Researcher: The target is a DUF370 domain-containing protein: MFLHIGADVEIRLKDLVGIFDMKSMEDSKITTEFLKVAREEGFVCVVSKDDIKTIIITEEKGRNVVYLSPISSATLQKRIHLLSDLSIIN
The starting antibody Fv, numbered sequentially along its heavy (H:) and light (L:) chains, is: VH: EVQLVESGGGLVQPGGSLRLSCVASGLTISDYGMSWVRQAPGKGLEWVSAIAVIRDLIYYSDSVKGRFTISRDSSMNTLYLQMDSLRVEDTAVYFCARDVVPGSDYNYELFLGLDYWGQGTLVTVSS VL: QSVVTQPPSVSAAPGQKVTISCSGGSFYFGWLGVSWYQQLPGTAPKLLIYDNNKRPSGIPDRFSGSKSGTSATLDITGLQTGDEADYYCGTVNGRTLKMVFGGGTKLTVL

Folding the sequences together gives this model.
């Protein structure tokens, strides 16, 4: 199951750790430091040139990857809900 | 030795167009984030546009968005700025500049710092 | 007008220390770094500091940078007459990923 997060970027739903709204987190000292460390270590993916709306955290092959998506957290959560419903068929 | 050499500046009337070129030597232009920065006579630096390594993500300042187009040609090792619908306030020396950190698997490399600059090309927009 | 503010001028005598400040809203001083540039009269800008406090090769350690909160500083110690120049900070809006320069600071060495 793949979740489309903007442009031509997809993530595996099984790798998803969390989805966070950029507005609610952008003034947080903890979030700012986390993003800075992730950037310095090379684990930040900017999905598109559009303004960042959502911070998506994954765990891929034993490490965290941070995606910065132009798609709202509400839209992404609706897509996850749909994918989860499809996987429960039986 | 890293060099960036801008060309294509000149005198143009308002509403006209110019294409600036920035030829790189001593570096592979597609390995780095690249920017155009301008400076009006007697004024400060103004960032104009940038192109990232990863997926060629492209950014424009609000003052030029919709009128200017940044691009690069890896085979010619050249960065371009197509400037359309020019205005008097676009009069400036235009510099190309390279981001200090090369692109890698890490996808955000823009704007950590611009370490190599060309000497600039003058664009004058006047009737 | 720049949304990132620098003092328009500073001055000090040779051998002294000067501090140039750069400040703005939280959107500009979040998870992305600050850079500093020297522009001698009639020349292209030169990178002094990137990512808050890192010096590229060839920049002497009498130039240093730091960032705290919504502010950043460039310190220049052991001032020389050749340091007389315009100094710019550069930063990035953490939401839009667009670069902005401060308005610039003219350093005069008395």
């Amino acid at each position: 199951m793949f979740l489309h997060i903007g442009a031509d970027v997809e993530i595996r739903l099984k790798d998803l750790v969390g989805i966070f709204d950029m507005k609610s987190m952008e003034d947080s000292k903890i979030t700012t430091e986390f993003l800075k460390v992730a950037r310095e270590e090379g684990f930040v993916c900017v999905v598109s040139k559009d303004d960042i709306k959502t911070i998506i955290i994954t765990e891929e092959k034993g490490r965290n990857v941070v995606y910065l998506s132009p798609i709202s957290s509400a839209t992404l959560q609706k897509r996850i809900h749909l994918l989860s419903d499809l996987s429960i068929i039986n | 030795e890293v060099q960036l050499v801008e060309s294509g500046g000149g005198l143009v009337q308002p509403g006209g167009s110019l294409r600036l070129s920035c030829v790189a030597s001593g570096l592979t232009i597609s390995d780095y984030g690249m920017s155009w920065v301008r400076q009006a006579p007697g004024k400060g630096l103004e960032w104009v546009s940038a192109i990232a390594v990863i997926r060629d993500l492209i950014y424009y300042s609000d003052s030029v968005k919709g009128r200017f187009t940044i691009s690069r040609d890896s085979s010619m090792n050249t960065l371009y700025l197509q400037m359309d619908s020019l205005r008097v306030e676009d009069t400036a020396v235009y510099f190309c500049a390279r981001d200090v950190v090369p692109g890698s698997d890490y996808n955000y490399e823009l704007f950590l710092g611009l370490d190599y600059w060309g000497q600039g090309t003058l664009v004058t927009v006047s009737s | 007008q720049s949304v990132v503010t620098q003092p328009p001028s500073v001055s000090a005598a040779p051998g002294q220390k000067v501090t140039i400040s750069c400040s703005g809203g939280s959107f500009y001083f979040g998870w992305l770094g600050v850079s500093w540039y020297q522009q001698l009269p009639g020349t292209a800008p030169k990178l002094l500091i990137y990512d808050n406090n890192k010096r590229p090769s060839g920049i002497p350690d009498r130039f240093s940078g730091s960032k705290s909160g919504t502010s950043a500083t460039l310190d220049i110690t052991g001032l020389q007459t050749g340091d007389e120049a315009d100094y710019y900070c550069g930063t990035v809006n953490g939401r839009t990923l667009k670069m902005v320069f401060g308005g610039g600071t003219k350093l005069t060495v008395l």

Modeller: All structures and binding effects here are computed, not measured.

Researcher: H:Arg55 hydrogen-bonds to the backbone of target Val46 and Val47, and H:Tyr108 packs against Val46. L:Arg95 salt-bridges target Glu26 and pairs backbones with Ile52. Do H:Arg55Tyr, H:Tyr108Ile and L:Arg95Ser together leave predicted affinity intact?

Modeller: No, it drops sharply, with no reliable pose. Losing the arginines' polar contacts may contribute. The starting design remains the template, our best so far.

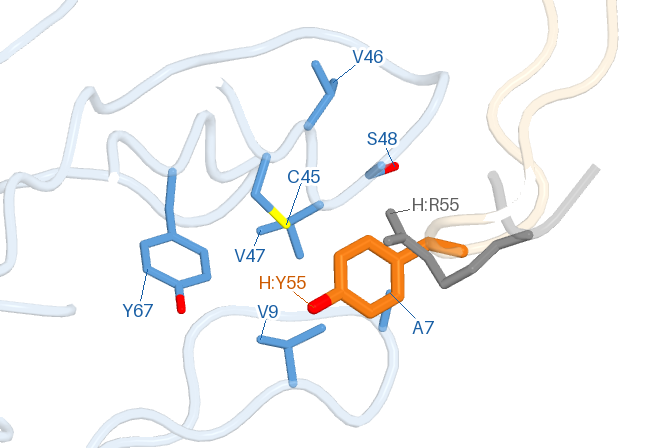
H:Arg55Tyr near target Val46 and Val47, with the old side chain gray, the new orange and target residues blue. In every panel, a dashed line is a polar contact in that particular model; the discussion ignores those that don't recur across predictions.

Researcher: H:Leu57, in CDR-H2, rests against target Val46 and Ser48. Is binding preserved, improved or reduced following H:Leu57Phe with L:Arg95Ser?

Modeller: Greatly reduced, in the prediction. The pose is uncertain, and either substitution could be responsible.

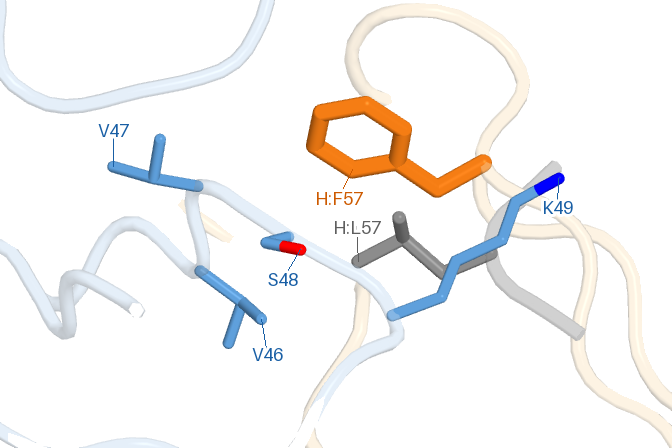
H:Leu57Phe beside target Val46 and Ser48.

Researcher: L:Leu32 grazes target Arg39, and L:Thr96 contacts target Asp51. Is binding worse or better with L:Leu32Ile and L:Thr96Tyr?

Modeller: Predicted much worse, without a dependable pose. Tyrosine may be too bulky for threonine's place.

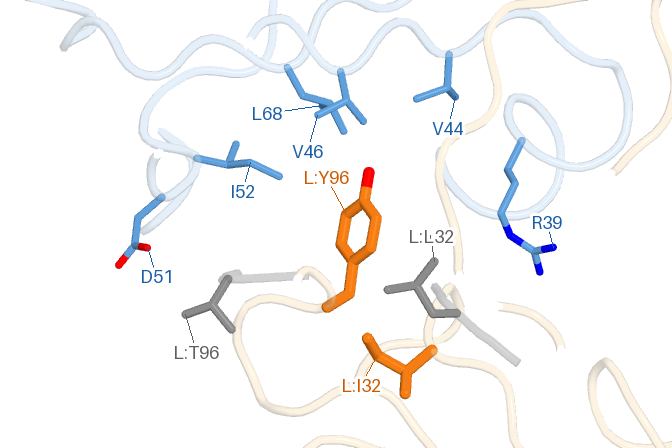
L:Leu32Ile and L:Thr96Tyr overlaid on the template's pose, near target Arg39 and Asp51.

Researcher: H:Pro102, in CDR-H3, has no lasting target contact. Is H:Pro102Gln predicted to be the better binder?

Modeller: Yes, and it becomes the template. Glutamine makes no lasting contact either, and H:Tyr108 leaves target Val46, so contacts don't explain the gain. Removing proline may relax the loop.

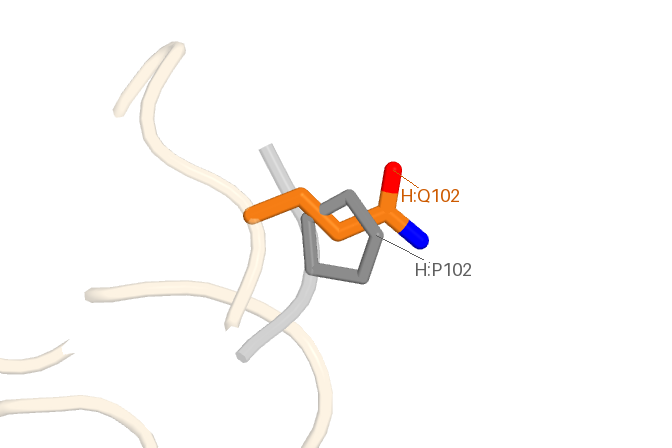
H:Pro102Gln, with no target residue close enough to draw.

Researcher: H:Tyr106 now touches target Val65, and H:Leu110 target Arg39. Up, down or flat: binding after H:Tyr106Met, H:Leu110Asp and L:Thr96Asn, beside target Asp51?

Modeller: Far down in the prediction, with no clear pose. Aspartate might complement Arg39, but any such benefit fails to carry this combination.

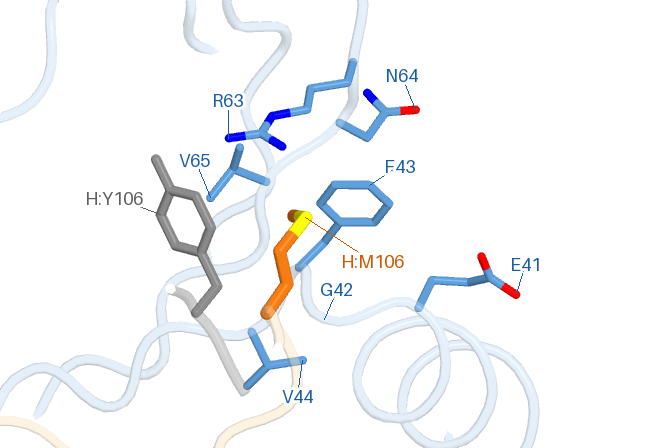
H:Tyr106Met overlaid on the template's pose, near target Phe43 and Val65.

Researcher: Do H:Leu57Ala, H:Leu110Ile and L:Arg95Tyr, by target Val46, Arg39 and Glu26 respectively, leave affinity intact?

Modeller: No, computed affinity falls steeply and the pose is unresolved. Reduced packing from alanine and the lost salt bridge are both plausible causes.

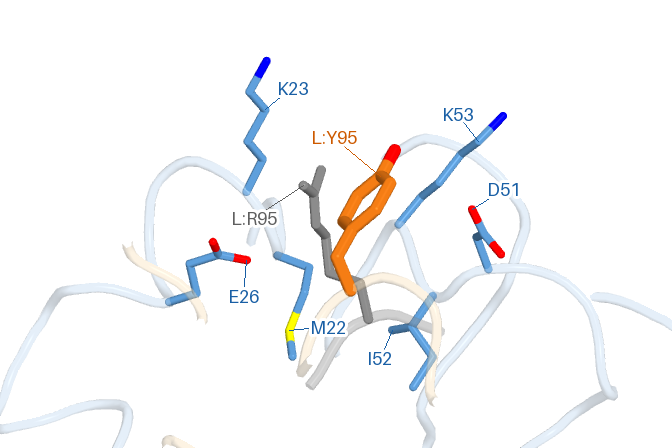
L:Arg95Tyr overlaid on the template's pose, near target Glu26 and Ile52.

Researcher: H:Asn107 brushes target Val44. Is binding preserved, improved or reduced by H:Asn107Leu with H:Leu57Tyr and H:Leu110Gly, at the Val46 and Arg39 contacts?

Modeller: Predicted improved, so this becomes the template. H:Tyr57 lies along target Val46 through Lys49, hydrogen-bonding to the Val46 and Val47 backbone. H:Leu107 covers target Phe43 through Cys45, and H:Tyr108 regains Val46 and pairs backbones with Val44. H:Gly110 makes no lasting contact, while the H:Arg55 bond to target Val47 and an L:Asp51 salt bridge to target Lys36 disappear. Tyrosine's ring and hydroxyl plausibly suit this strand edge, though its contribution isn't isolated.

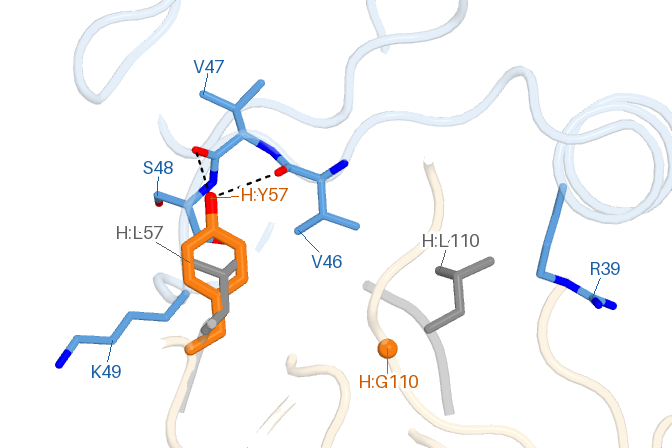
H:Leu57Tyr and H:Leu110Gly with target Arg39 and Val46 through Lys49.

Researcher: L:Gly30 skims target Thr32, and L:Gly94 target Met22 and Ile52. Is binding worse or better with L:Gly30Tyr, L:Gly94Tyr and L:Arg95Gly?

Modeller: Much worse, as modelled, with no trustworthy pose. Removing and adding glycines could reshape both light-chain loops.

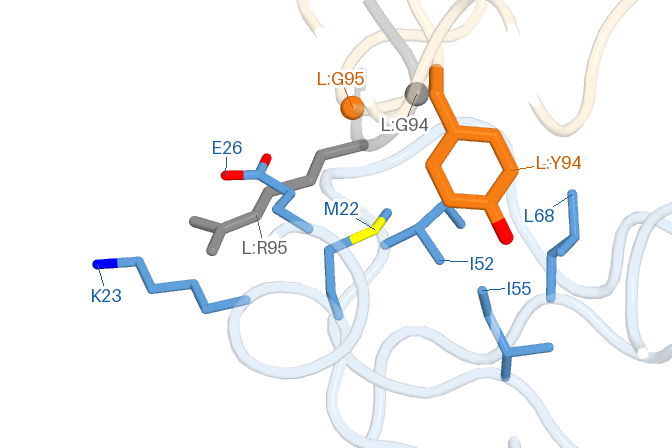
L:Gly94Tyr and L:Arg95Gly near target Met22, Glu26 and Ile52.

Researcher: H:Glu109 just reaches target Val46, the residue H:Tyr57 bonds to. Is a candidate with H:Tyr57Ser, H:Glu109Leu and L:Gly94Met predicted better?

Modeller: No, predicted far worse, and its placement is uncertain. Serine keeps a hydroxyl but probably lacks tyrosine's reach and packing surface.

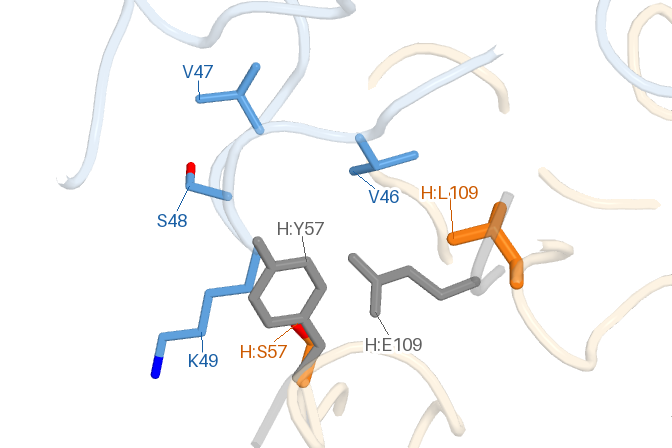
H:Tyr57Ser and H:Glu109Leu overlaid on the template's pose, beside target Val46 through Lys49.

Researcher: H:Leu112 leans on target Arg39, which L:Asp51 salt-bridges while sitting near target Glu40. Up, down or flat after H:Tyr57Ile, H:Leu112Met and L:Asp51Met?

Modeller: Predicted binding is sharply down, with no settled pose. Sacrificing the salt bridge and tyrosine's hydrogen bonds may outweigh any relief of repulsion from Glu40.

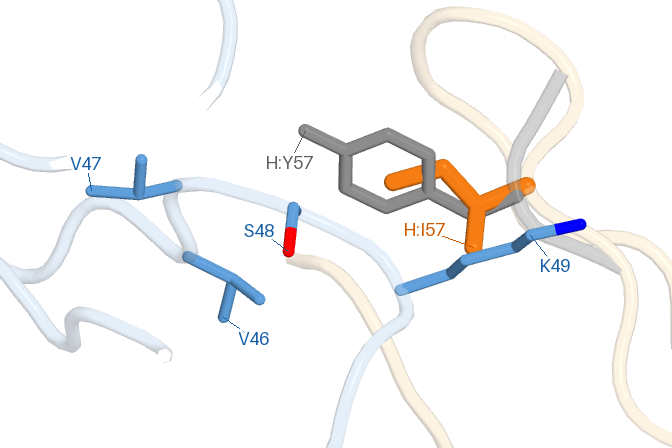
H:Tyr57Ile overlaid on the template's pose, beside target Val46 through Lys49.

Researcher: L:Asn52, in CDR-L2, lightly touches target Lys36. Does L:Asn52Asp leave affinity intact?

Modeller: Yes, predicted affinity is about the same, and the template stays. A salt bridge forms with Lys36, but perhaps only repays the cost of shedding water from the charges.

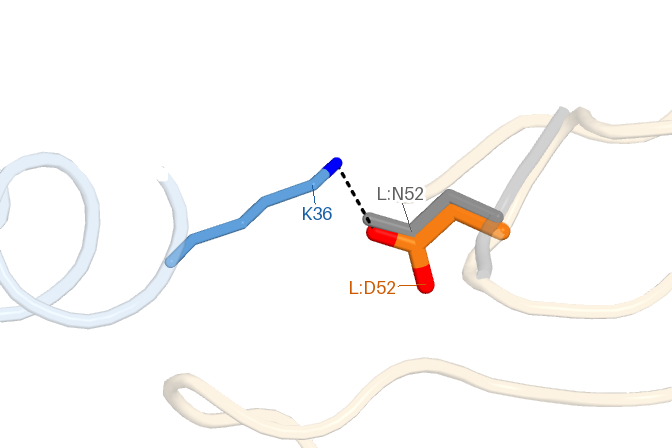
L:Asn52Asp beside target Lys36.

Researcher: L:Leu97, in CDR-L3, nestles against target Val46 and Ile52. Is binding preserved, improved or reduced following L:Leu97Tyr?

Modeller: Heavily reduced in the prediction, with no credible pose. This substitution alone suffices, suggesting that the hydrophobic spot cannot accommodate a larger ring with a polar tip.

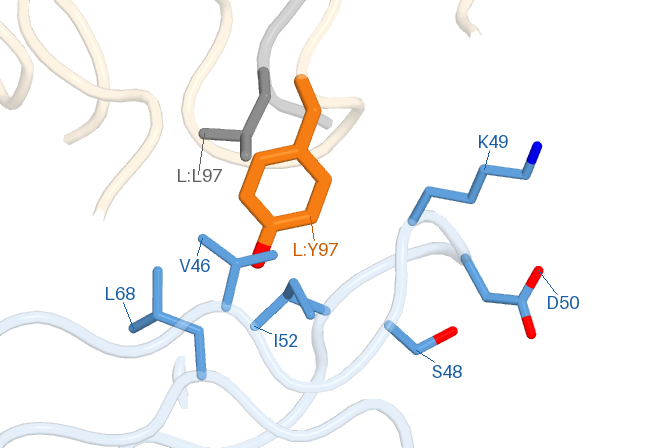
L:Leu97Tyr near target Val46 and Ile52.

Researcher: L:Phe27 lies against target Glu26, the partner of L:Arg95. Is binding worse or better with L:Phe27Pro, L:Arg95Gln and H:Tyr57Asp at the strand edge?

Modeller: Predicted far worse, with the pose undetermined. Two aromatic contacts and a positive charge go at once, so no single cause stands out.

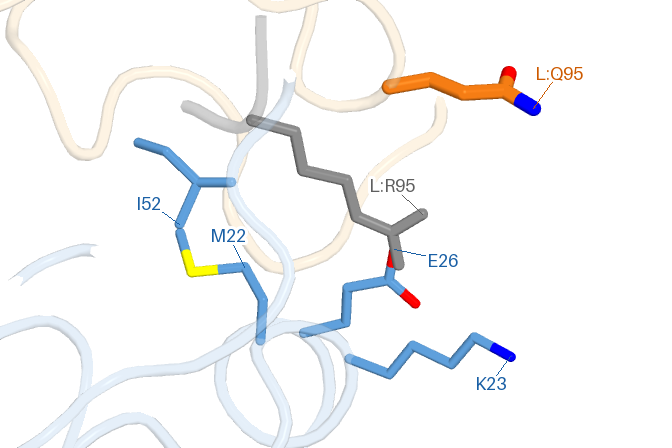
L:Arg95Gln overlaid on the template's pose, near target Glu26 and Ile52.

Researcher: H:Leu107 covers target Phe43 through Cys45, and H:Glu109 grazes Val46. Is H:Leu107Asn with H:Glu109Asp predicted better?

Modeller: Yes, and it becomes the template. The restored asparagine hydrogen-bonds to the target Gly42 backbone, while H:Asp109 still only grazes Val46. L:Trp31 gains contact with target Thr32, and L:Arg95 nears the similarly charged target Lys23. The hydrogen bond may help, but the substitutions aren't separated. Leucine's broader packing appears dispensable.

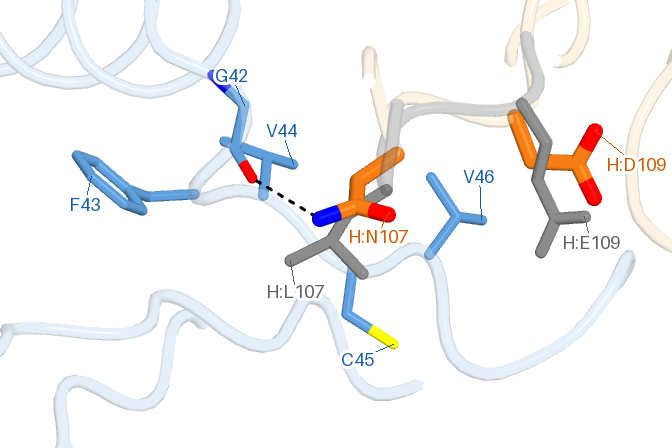
H:Leu107Asn and H:Glu109Asp near target Gly42 through Val46.

Researcher: H:Gly103 has no lasting contact, and L:Arg95 now rests on target Lys23, still pairing backbones with Ile52. Up, down or flat after H:Gly103Lys and L:Arg95Ser?

Modeller: Far down, as computed, without a reliable pose despite removing that repulsion. Arginine may support the Ile52 pairing, or CDR-H3 may need its glycine.

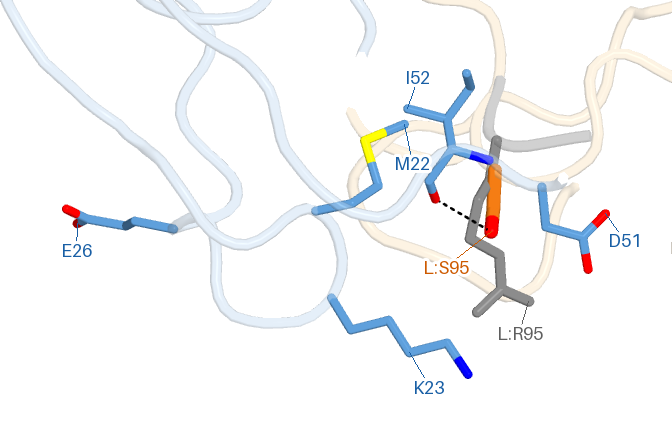
L:Arg95Ser near target Lys23 and Ile52.

Researcher: H:Tyr59 contacts target Lys49, H:Tyr106 brushes Arg39, Glu40 and Gly42, and H:Tyr108 packs against Arg39 and Val46. Do H:Tyr59Phe, H:Tyr106Phe and H:Tyr108Ile leave affinity intact?

Modeller: No, predicted affinity drops greatly. H:Phe59 keeps target Lys49, H:Phe106 shifts to Cys45 and Val65, H:Ile108 touches Val44 and Val46, and H:Arg55 gains a salt bridge to target Asp8. These contacts don't readily explain the loss, though lost packing on Arg39 may matter.

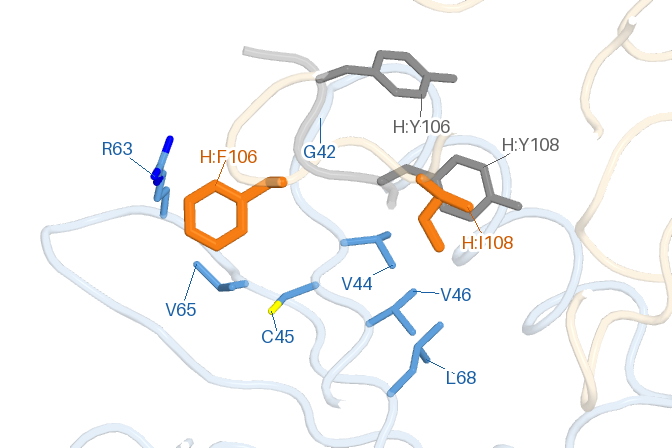
H:Tyr106Phe and H:Tyr108Ile near target Val44 through Val46 and Val65, with the template overlaid on the new pose.

Researcher: Which design is best overall?

Modeller: The one carrying H:Leu57Tyr, H:Pro102Gln, H:Glu109Asp and H:Leu110Gly. It has a confidently modelled interface and is predicted to bind far better than the start: VH: EVQLVESGGGLVQPGGSLRLSCVASGLTISDYGMSWVRQAPGKGLEWVSAIAVIRDYIYYSDSVKGRFTISRDSSMNTLYLQMDSLRVEDTAVYFCARDVVQGSDYNYDGFLGLDYWGQGTLVTVSS VL: QSVVTQPPSVSAAPGQKVTISCSGGSFYFGWLGVSWYQQLPGTAPKLLIYDNNKRPSGIPDRFSGSKSGTSATLDITGLQTGDEADYYCGTVNGRTLKMVFGGGTKLTVL

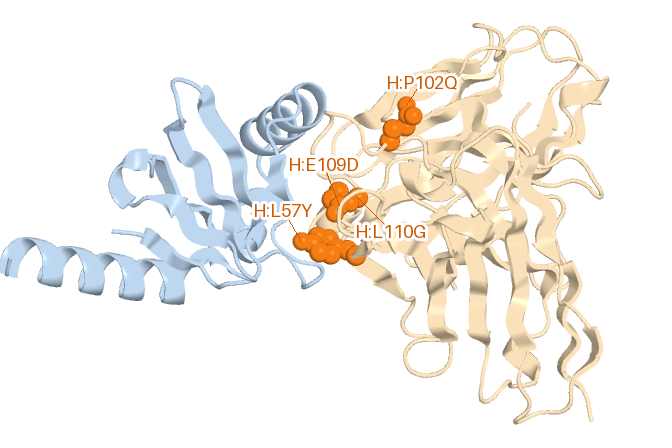
The final complex, target pale blue and binder pale orange, with side chains differing from the start as orange spheres.

Researcher: What does this target want from a binder?

Modeller: The predictions favor packing combined with backbone hydrogen bonds: H:Tyr57 along target Val46 through Lys49, H:Asn107 at Gly42, and H:Tyr59 against Lys49. Target Arg39 is surrounded by aromatic H:Tyr108 and L:Trp31, aliphatic H:Leu112 and acidic L:Asp51. L:Trp31 also reaches target Leu35, Val44 and Leu68, while L:Lys54 complements target Glu40. Target Val46 and Ile52 favor leucine over tyrosine at L:97, and glutamine is preferred to proline at H:102.

The predictions also favor keeping L:Arg95, since every candidate replacing it fares badly, although always alongside other substitutions. The same caveat applies to avoiding small or acidic residues at H:57. An extra salt bridge to target Lys36 brings no clear predicted gain.